Shaping a nanobody against FtsK

The starting design is a 116-residue nanobody with no settled way of sitting on its target: the prediction cannot place it with confidence. That target comes from FtsK, a DNA translocase of Pseudomonadota. Structures and outcomes here are all computed rather than measured, with each effect drawn from a comparison of predicted interfaces.

The target sequence: APGESSGEADPMYDQAVAIVLQHRKASISLVQRHLRIGYNRAARLLEQMEKSGLVGALAANEDLSRFIL

The starting nanobody: QVQLQESGGGLVQPGGSLRLSCAASGDISNSLFLGWYRQSPGKQRELVATILINGRIVHVYSVKGRFTISRENAKNAWYLQMNSLKPEDTGVYYCHAMFLTGAESWGQGTQVTVSS

The predicted pose of the binder on its target:
Amino acid sequence: APGESSGEADPMYDQAVAIVLQHRKASISLVQRHLRIGYNRAARLLEQMEKSGLVGALAANEDLSRFIL
Amino acid sequence: QVQLQESGGGLVQPGGSLRLSCAASGDISNSLFLGWYRQSPGKQRELVATILINGRIVHVYSVKGRFTISRENAKNAWYLQMNSLKPEDTGVYYCHAMFLTGAESWGQGTQVTVSS
Repeated sequence: APGESSGEADPMYDQAVAIVLQHRKASISLVQRHLRIGYNRAARLLEQMEKSGLVGALAANEDLSRFIL
Repeated sequence: QVQLQESGGGLVQPGGSLRLSCAASGDISNSLFLGWYRQSPGKQRELVATILINGRIVHVYSVKGRFTISRENAKNAWYLQMNSLKPEDTGVYYCHAMFLTGAESWGQGTQVTVSS
């Protein structure tokens, strides 16, 4: 039925995940630009990704040679 | 490390269908993402569709309604059913997995060519 809860819990979260995966970058400004949302909402979406382990998994794949020592 | 192998690519006419399969060498139950990417000539590799850990499916807009991603955990496999294929769908399709540990695996790619 129209307007019912059809199991779509957070379409912004899924879209934010797609953006982060496409660009391989967990960035608030990237999510803001692509979703056209404010800072606080983008930050909350990234916080949800961090709690799910997504951000940590992406960071773990970075080469340590990119750090300036 | 889990190894991935794609199959099911080929040459097809516009409007046709193909089903891609990704076979993993190990358990996929702990995945964050199981997905498909593609790379067209002269372009960057781009996401096509992915299954998230909570079971939610994300398709990019250009394939929504035409492509369907699915998984079979018992077989350590996931699939991309591609219908209503268009010439712009031509490219190398890669399966992709990212796990809770941070481990990431890519297949070697399978060619899909849509040509009249």

Residues are numbered sequentially along each chain, not by an antibody scheme. Each candidate is built on the best design so far, the baseline, and compared with it.

What happens to binding with F33R+R56M? It likely goes down. The binder trades an aromatic ring for a positive charge in CDR1 and gives up a positive charge in CDR2. Neither design has a reliable pose, so contacts cannot explain the drop, and the start remains the baseline.

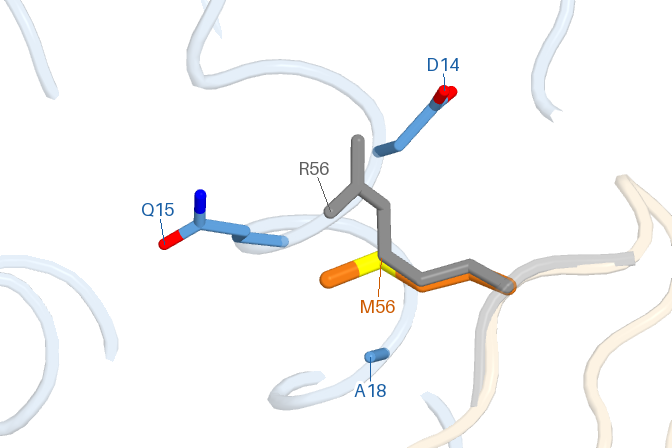
R56M near target D14, Q15 and A18, with the old binder laid onto the new pose; in all close-ups the old side chain is gray, the new one orange and target residues blue. Here and below, any dashes link polar atoms that lie close in one sampled model; only those that persist from model to model count as bonds in the text.

Were the binder to carry V58I, how would it fare? Likely better than the baseline. The complex now takes a definite pose, with I58 of CDR2 resting against D14 and V17 on a target helix. Isoleucine keeps valine's branched shape and adds one carbon, which may give it the reach to cover the greasy V17. V58I is carried forward.

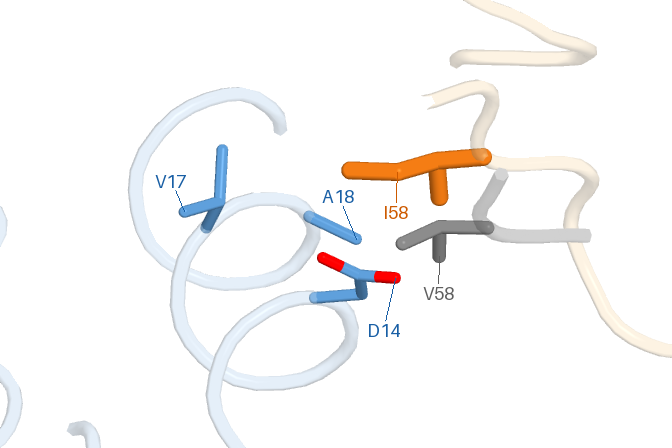
V58I with target D14, V17 and A18.

Does T50E+L52K gain or lose affinity? It is predicted to lose a great deal. In the baseline, CDR2's T50 just grazes target L21, and its neighbor L52 has no consistent partner. With both positions charged, the pose becomes uncertain. Charges are costly to bury beside a hydrophobic surface, a plausible cause, though the two edits cannot be separated.

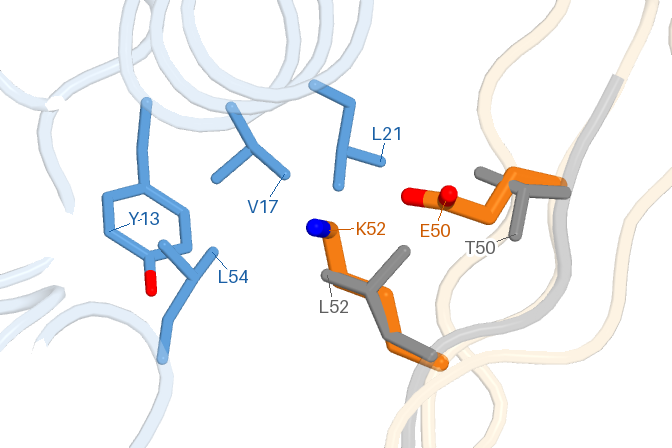
T50E+L52K laid onto the earlier design's pose, with target Y13, V17, L21 and L54.

Where does M98N stand on binding? Behind the baseline, by prediction. M98 in CDR3 lies against target L58 and N61, and with asparagine there the binder can no longer be placed reliably. A short polar amide is probably a poor substitute for methionine's long, flexible, nonpolar chain on this helix.

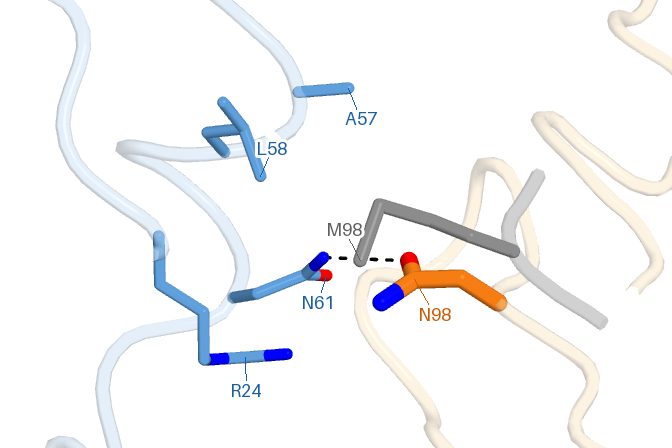
M98N with target R24, A57, L58 and N61.

What does I58L+A103G do to binding? It likely weakens it. The binder's I58 had covered target D14 and V17, while A103 in CDR3 had brushed L64; afterward there is no dependable pose. Leucine branches at a different point and may fit less well, or glycine may loosen the loop. The baseline stays.

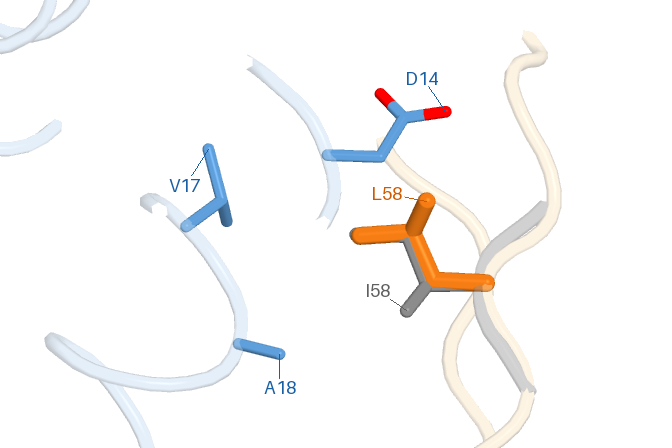
I58L laid onto the earlier design's pose, with target D14, V17 and A18.

How would a binder with T50A+E104D fare? Likely far worse than the baseline. E104 in CDR3 forms a salt bridge with target R24 and a hydrogen bond to N61, and T50 lightly touches L21. This candidate has no settled pose. Aspartate keeps the charge but is one carbon shorter, so it may not span those partners, although trimming T50 could also matter.

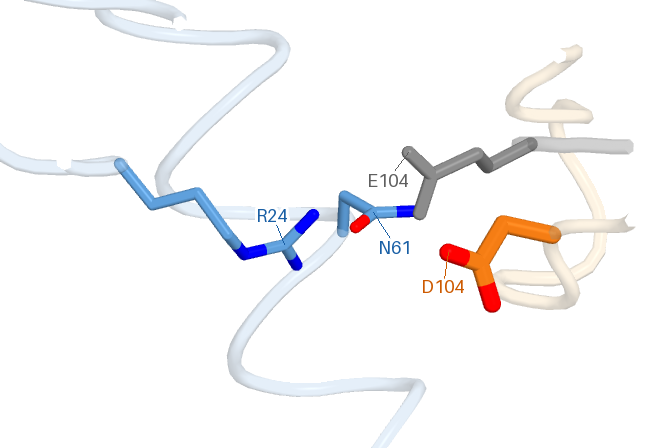
E104D with target R24 and N61.

Is affinity gained or lost with F33Y+N54D? The prediction is a gain. The binder's Y33 rests on target L21 and L54 just as phenylalanine did, and its position 54, in CDR2, has no steady partner before or after. Nearby, binder L32 picks up a contact with target G53. That suggests a small shift in seating, but it does not reveal which edit helps. Both join the baseline.

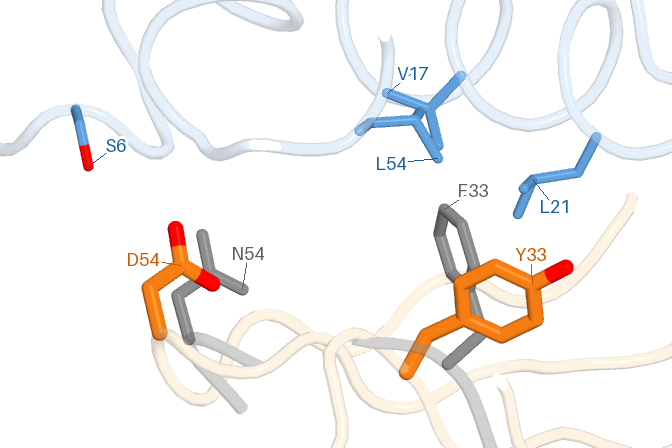
F33Y+N54D with target S6, V17, L21 and L54.

Where does L32A+L34I land? Far ahead of the baseline in predicted binding. The binder's L32 had pressed on target G53 and L54, whereas A32 merely skims A57. Position 34 makes no lasting target contact either way, and binder M98 loses its packing against L58. The contacts do not explain so large a gain. Less bulk at 32 might let CDR1 settle, or I34 might support the loop from within. Both edits are carried forward.

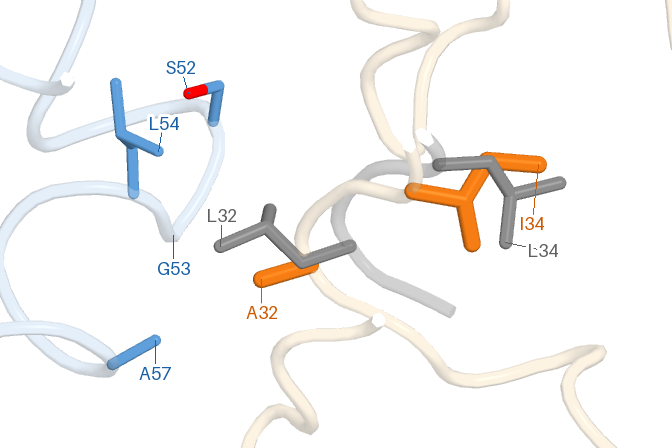
L32A+L34I with target S52, G53, L54 and A57.

What happens to binding with I57P? It likely stays put. This CDR2 position only grazes target D14, whether it holds isoleucine or proline. The side chain seems to contribute little, and the backbone appears to accept proline's rigid ring. The baseline keeps I57.

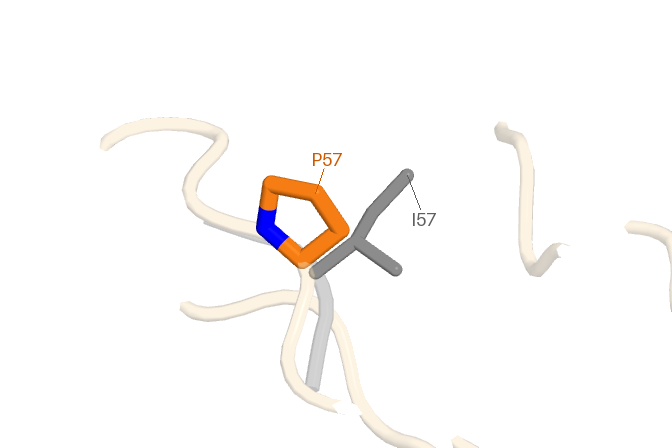
I57P, with no target residue close enough to draw.

Were the binder to carry E104P, how would it do? Likely far worse. Proline still leans on target N61, but the hydrogen bond to it and the salt bridge with R24 are both gone. A new hydrogen bond from binder Y37 to the backbone of target L21 does not make up the difference. This lone edit suggests that glutamate's polar contacts matter greatly, though proline may also strain CDR3.

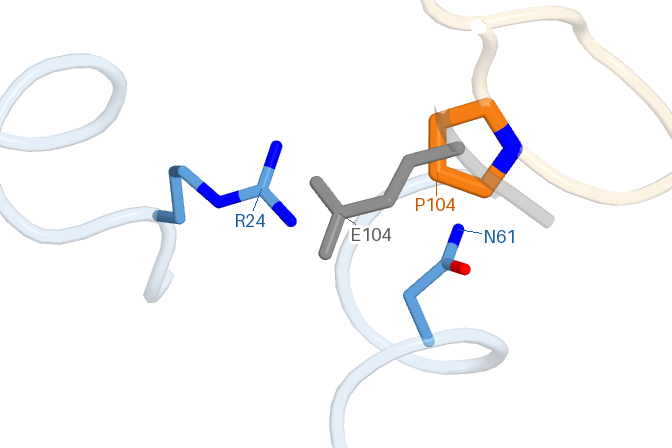
E104P with target R24 and N61.

Does Y33F+G102R gain or lose affinity? It is expected to lose heavily. The binder's F33 touches more of the target than Y33 does, adding L54 and L58 to L21. In CDR3, however, G102 had hydrogen-bonded to target N61 through its backbone. R102 lies against A60 instead, and E104 also loses its bond to N61. A side chain at 102 may push the loop out of position, though both edits could contribute.

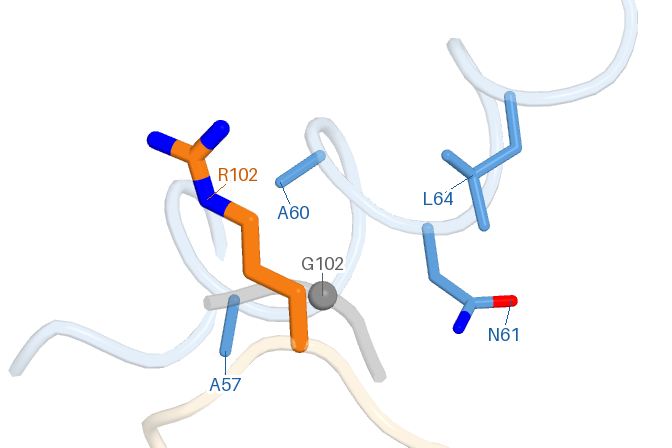
G102R with target A57, A60, N61 and L64.

Where does S31A+L100G stand? Level with the baseline, as modelled. Position 31 in CDR1 has no steady target contact with either residue. In CDR3, L100 only brushes target G53 and A57, and G100 brushes G56, A57 and A60. Such glancing contact apparently gets little from a large hydrophobic side chain. Neither edit is kept.

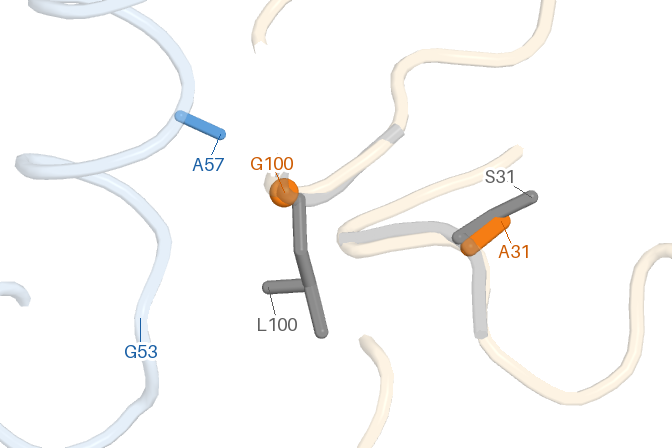
S31A+L100G with target G53 and A57.

What becomes of binding with Y33E+E104M? It likely goes down. M104 rests on target N61 but gives up glutamate's hydrogen bond and salt bridge. The binder's E33 keeps the contact with L21 and forms its own salt bridge with target R24, which binder Y37 now hydrogen-bonds as well. Binder M98 shifts from N61 to A57 and L58. New partners for R24 may explain why the loss is milder than with E104P, but so may the absence of proline. The baseline holds.

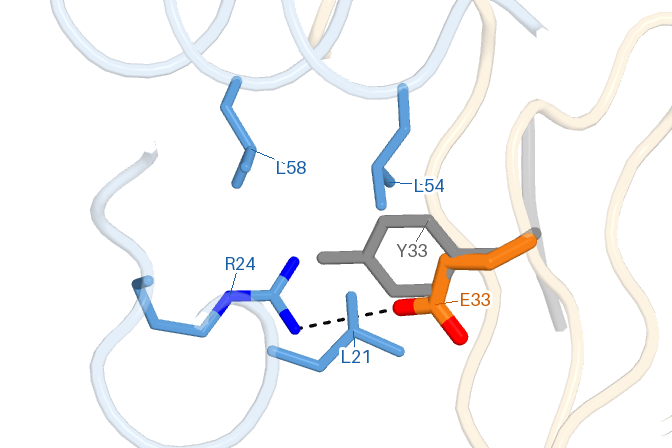
Y33E with target L21, R24, L54 and L58.

How would the binder fare with S31A+I57P? Likely on par with the baseline. A31, like the serine, finds no steady partner, and P57 skims target D14 as isoleucine does. Both positions appear peripheral, and the pair is not carried forward.

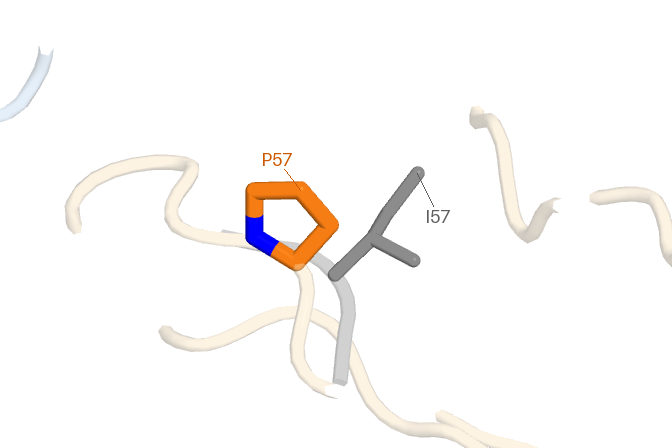
I57P, with no target residue near enough to be shown.

Is affinity gained or lost with Y33F+G102K? A large loss is predicted. The binder's F33 again spreads over target L21, L54 and L58. K102 settles against A60 without glycine's backbone bond to N61, and E104 lets go of N61 too. Lysine repeats the arginine pattern, and the wider hydrophobic contact at 33 does not rescue it.

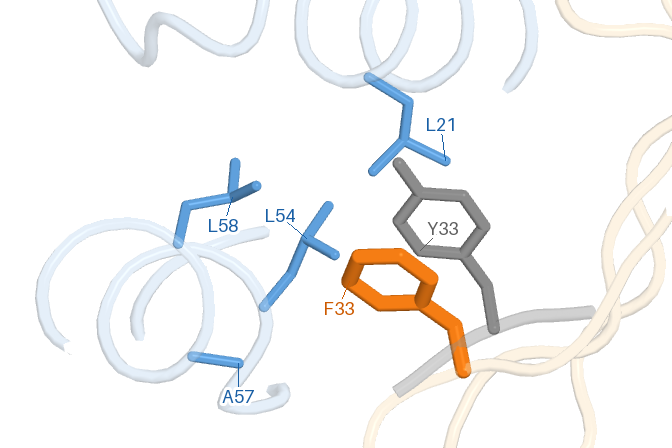
Y33F with target L21, L54, A57 and L58.

Where does G102D stand? Far behind the baseline in predicted binding. D102 hardly reaches target N61, and the hydrogen bonds to it from both the 102 backbone and E104 disappear. Here Y33 is unchanged, so an edit at 102 is enough to do the damage. Since negative and positive residues break the same bonds, the likely requirement is glycine's small size or backbone freedom, although no neutral replacement is tested.

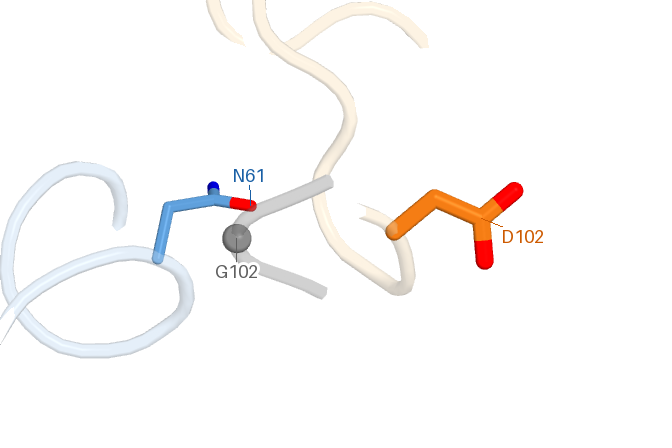
G102D beside target N61, with the old binder laid onto the new pose.

What happens to binding with S31A alone? It likely stays put. Neither serine nor alanine engages the target steadily, so the hydroxyl seems dispensable. This also suggests that S31A hides no sizable effect of L100G or I57P in the earlier pairs. The baseline keeps S31.

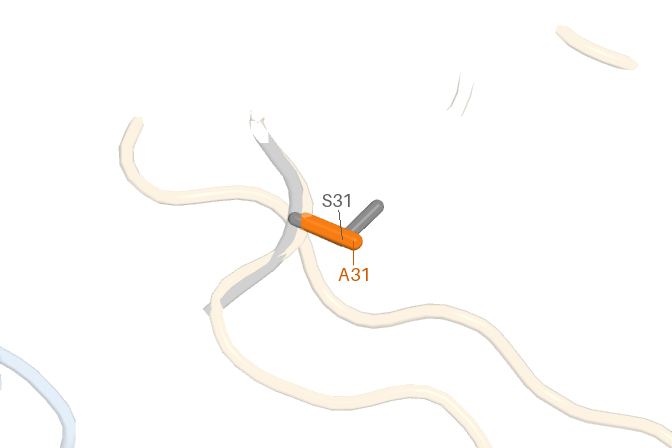
S31A, with no target residue within drawing range.

The best design overall carries L32A+F33Y+L34I+N54D+V58I. Its predicted binding is far better than the start's, and its interface is modelled with confidence.

The final sequence: QVQLQESGGGLVQPGGSLRLSCAASGDISNSAYIGWYRQSPGKQRELVATILIDGRIIHVYSVKGRFTISRENAKNAWYLQMNSLKPEDTGVYYCHAMFLTGAESWGQGTQVTVSS

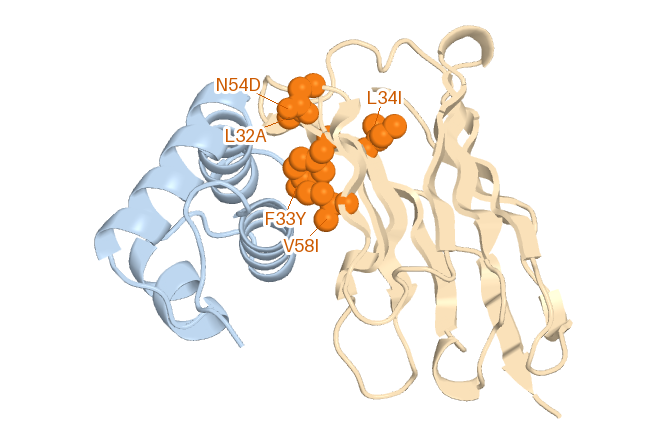
The whole final complex, with the target pale blue, the binder pale orange and side chains that differ from the start as orange spheres.

So what does this target want? The predictions favor a mostly nonpolar cover for its helical stretch from Y13 to Q22. Binder Y33 and T50 rest on target L21, framework L47 on A18 and L21, L52 on V17, and I58 on D14 and V17. Isoleucine beats valine at 58, the only gain traced to a single edit. Polar contacts flank this patch: binder R56 pairs with target D14 while lying against Y13, and framework R45 and L47 make backbone hydrogen bonds to Q22.

The other anchor is CDR3 against target N61 and R24. There the predictions favor methionine over a short polar residue at 98, glycine at 102 for its backbone bond, and glutamate at 104 to reach both partners. They also favor A32 with I34, and Y33 with D54, though only as pairs. Binder positions 31, 57 and 100 tolerate the changes tried. The things to avoid are charging 50 and 52 together, putting a charged side chain at 102, replacing E104, and assuming that more contact means better predicted binding.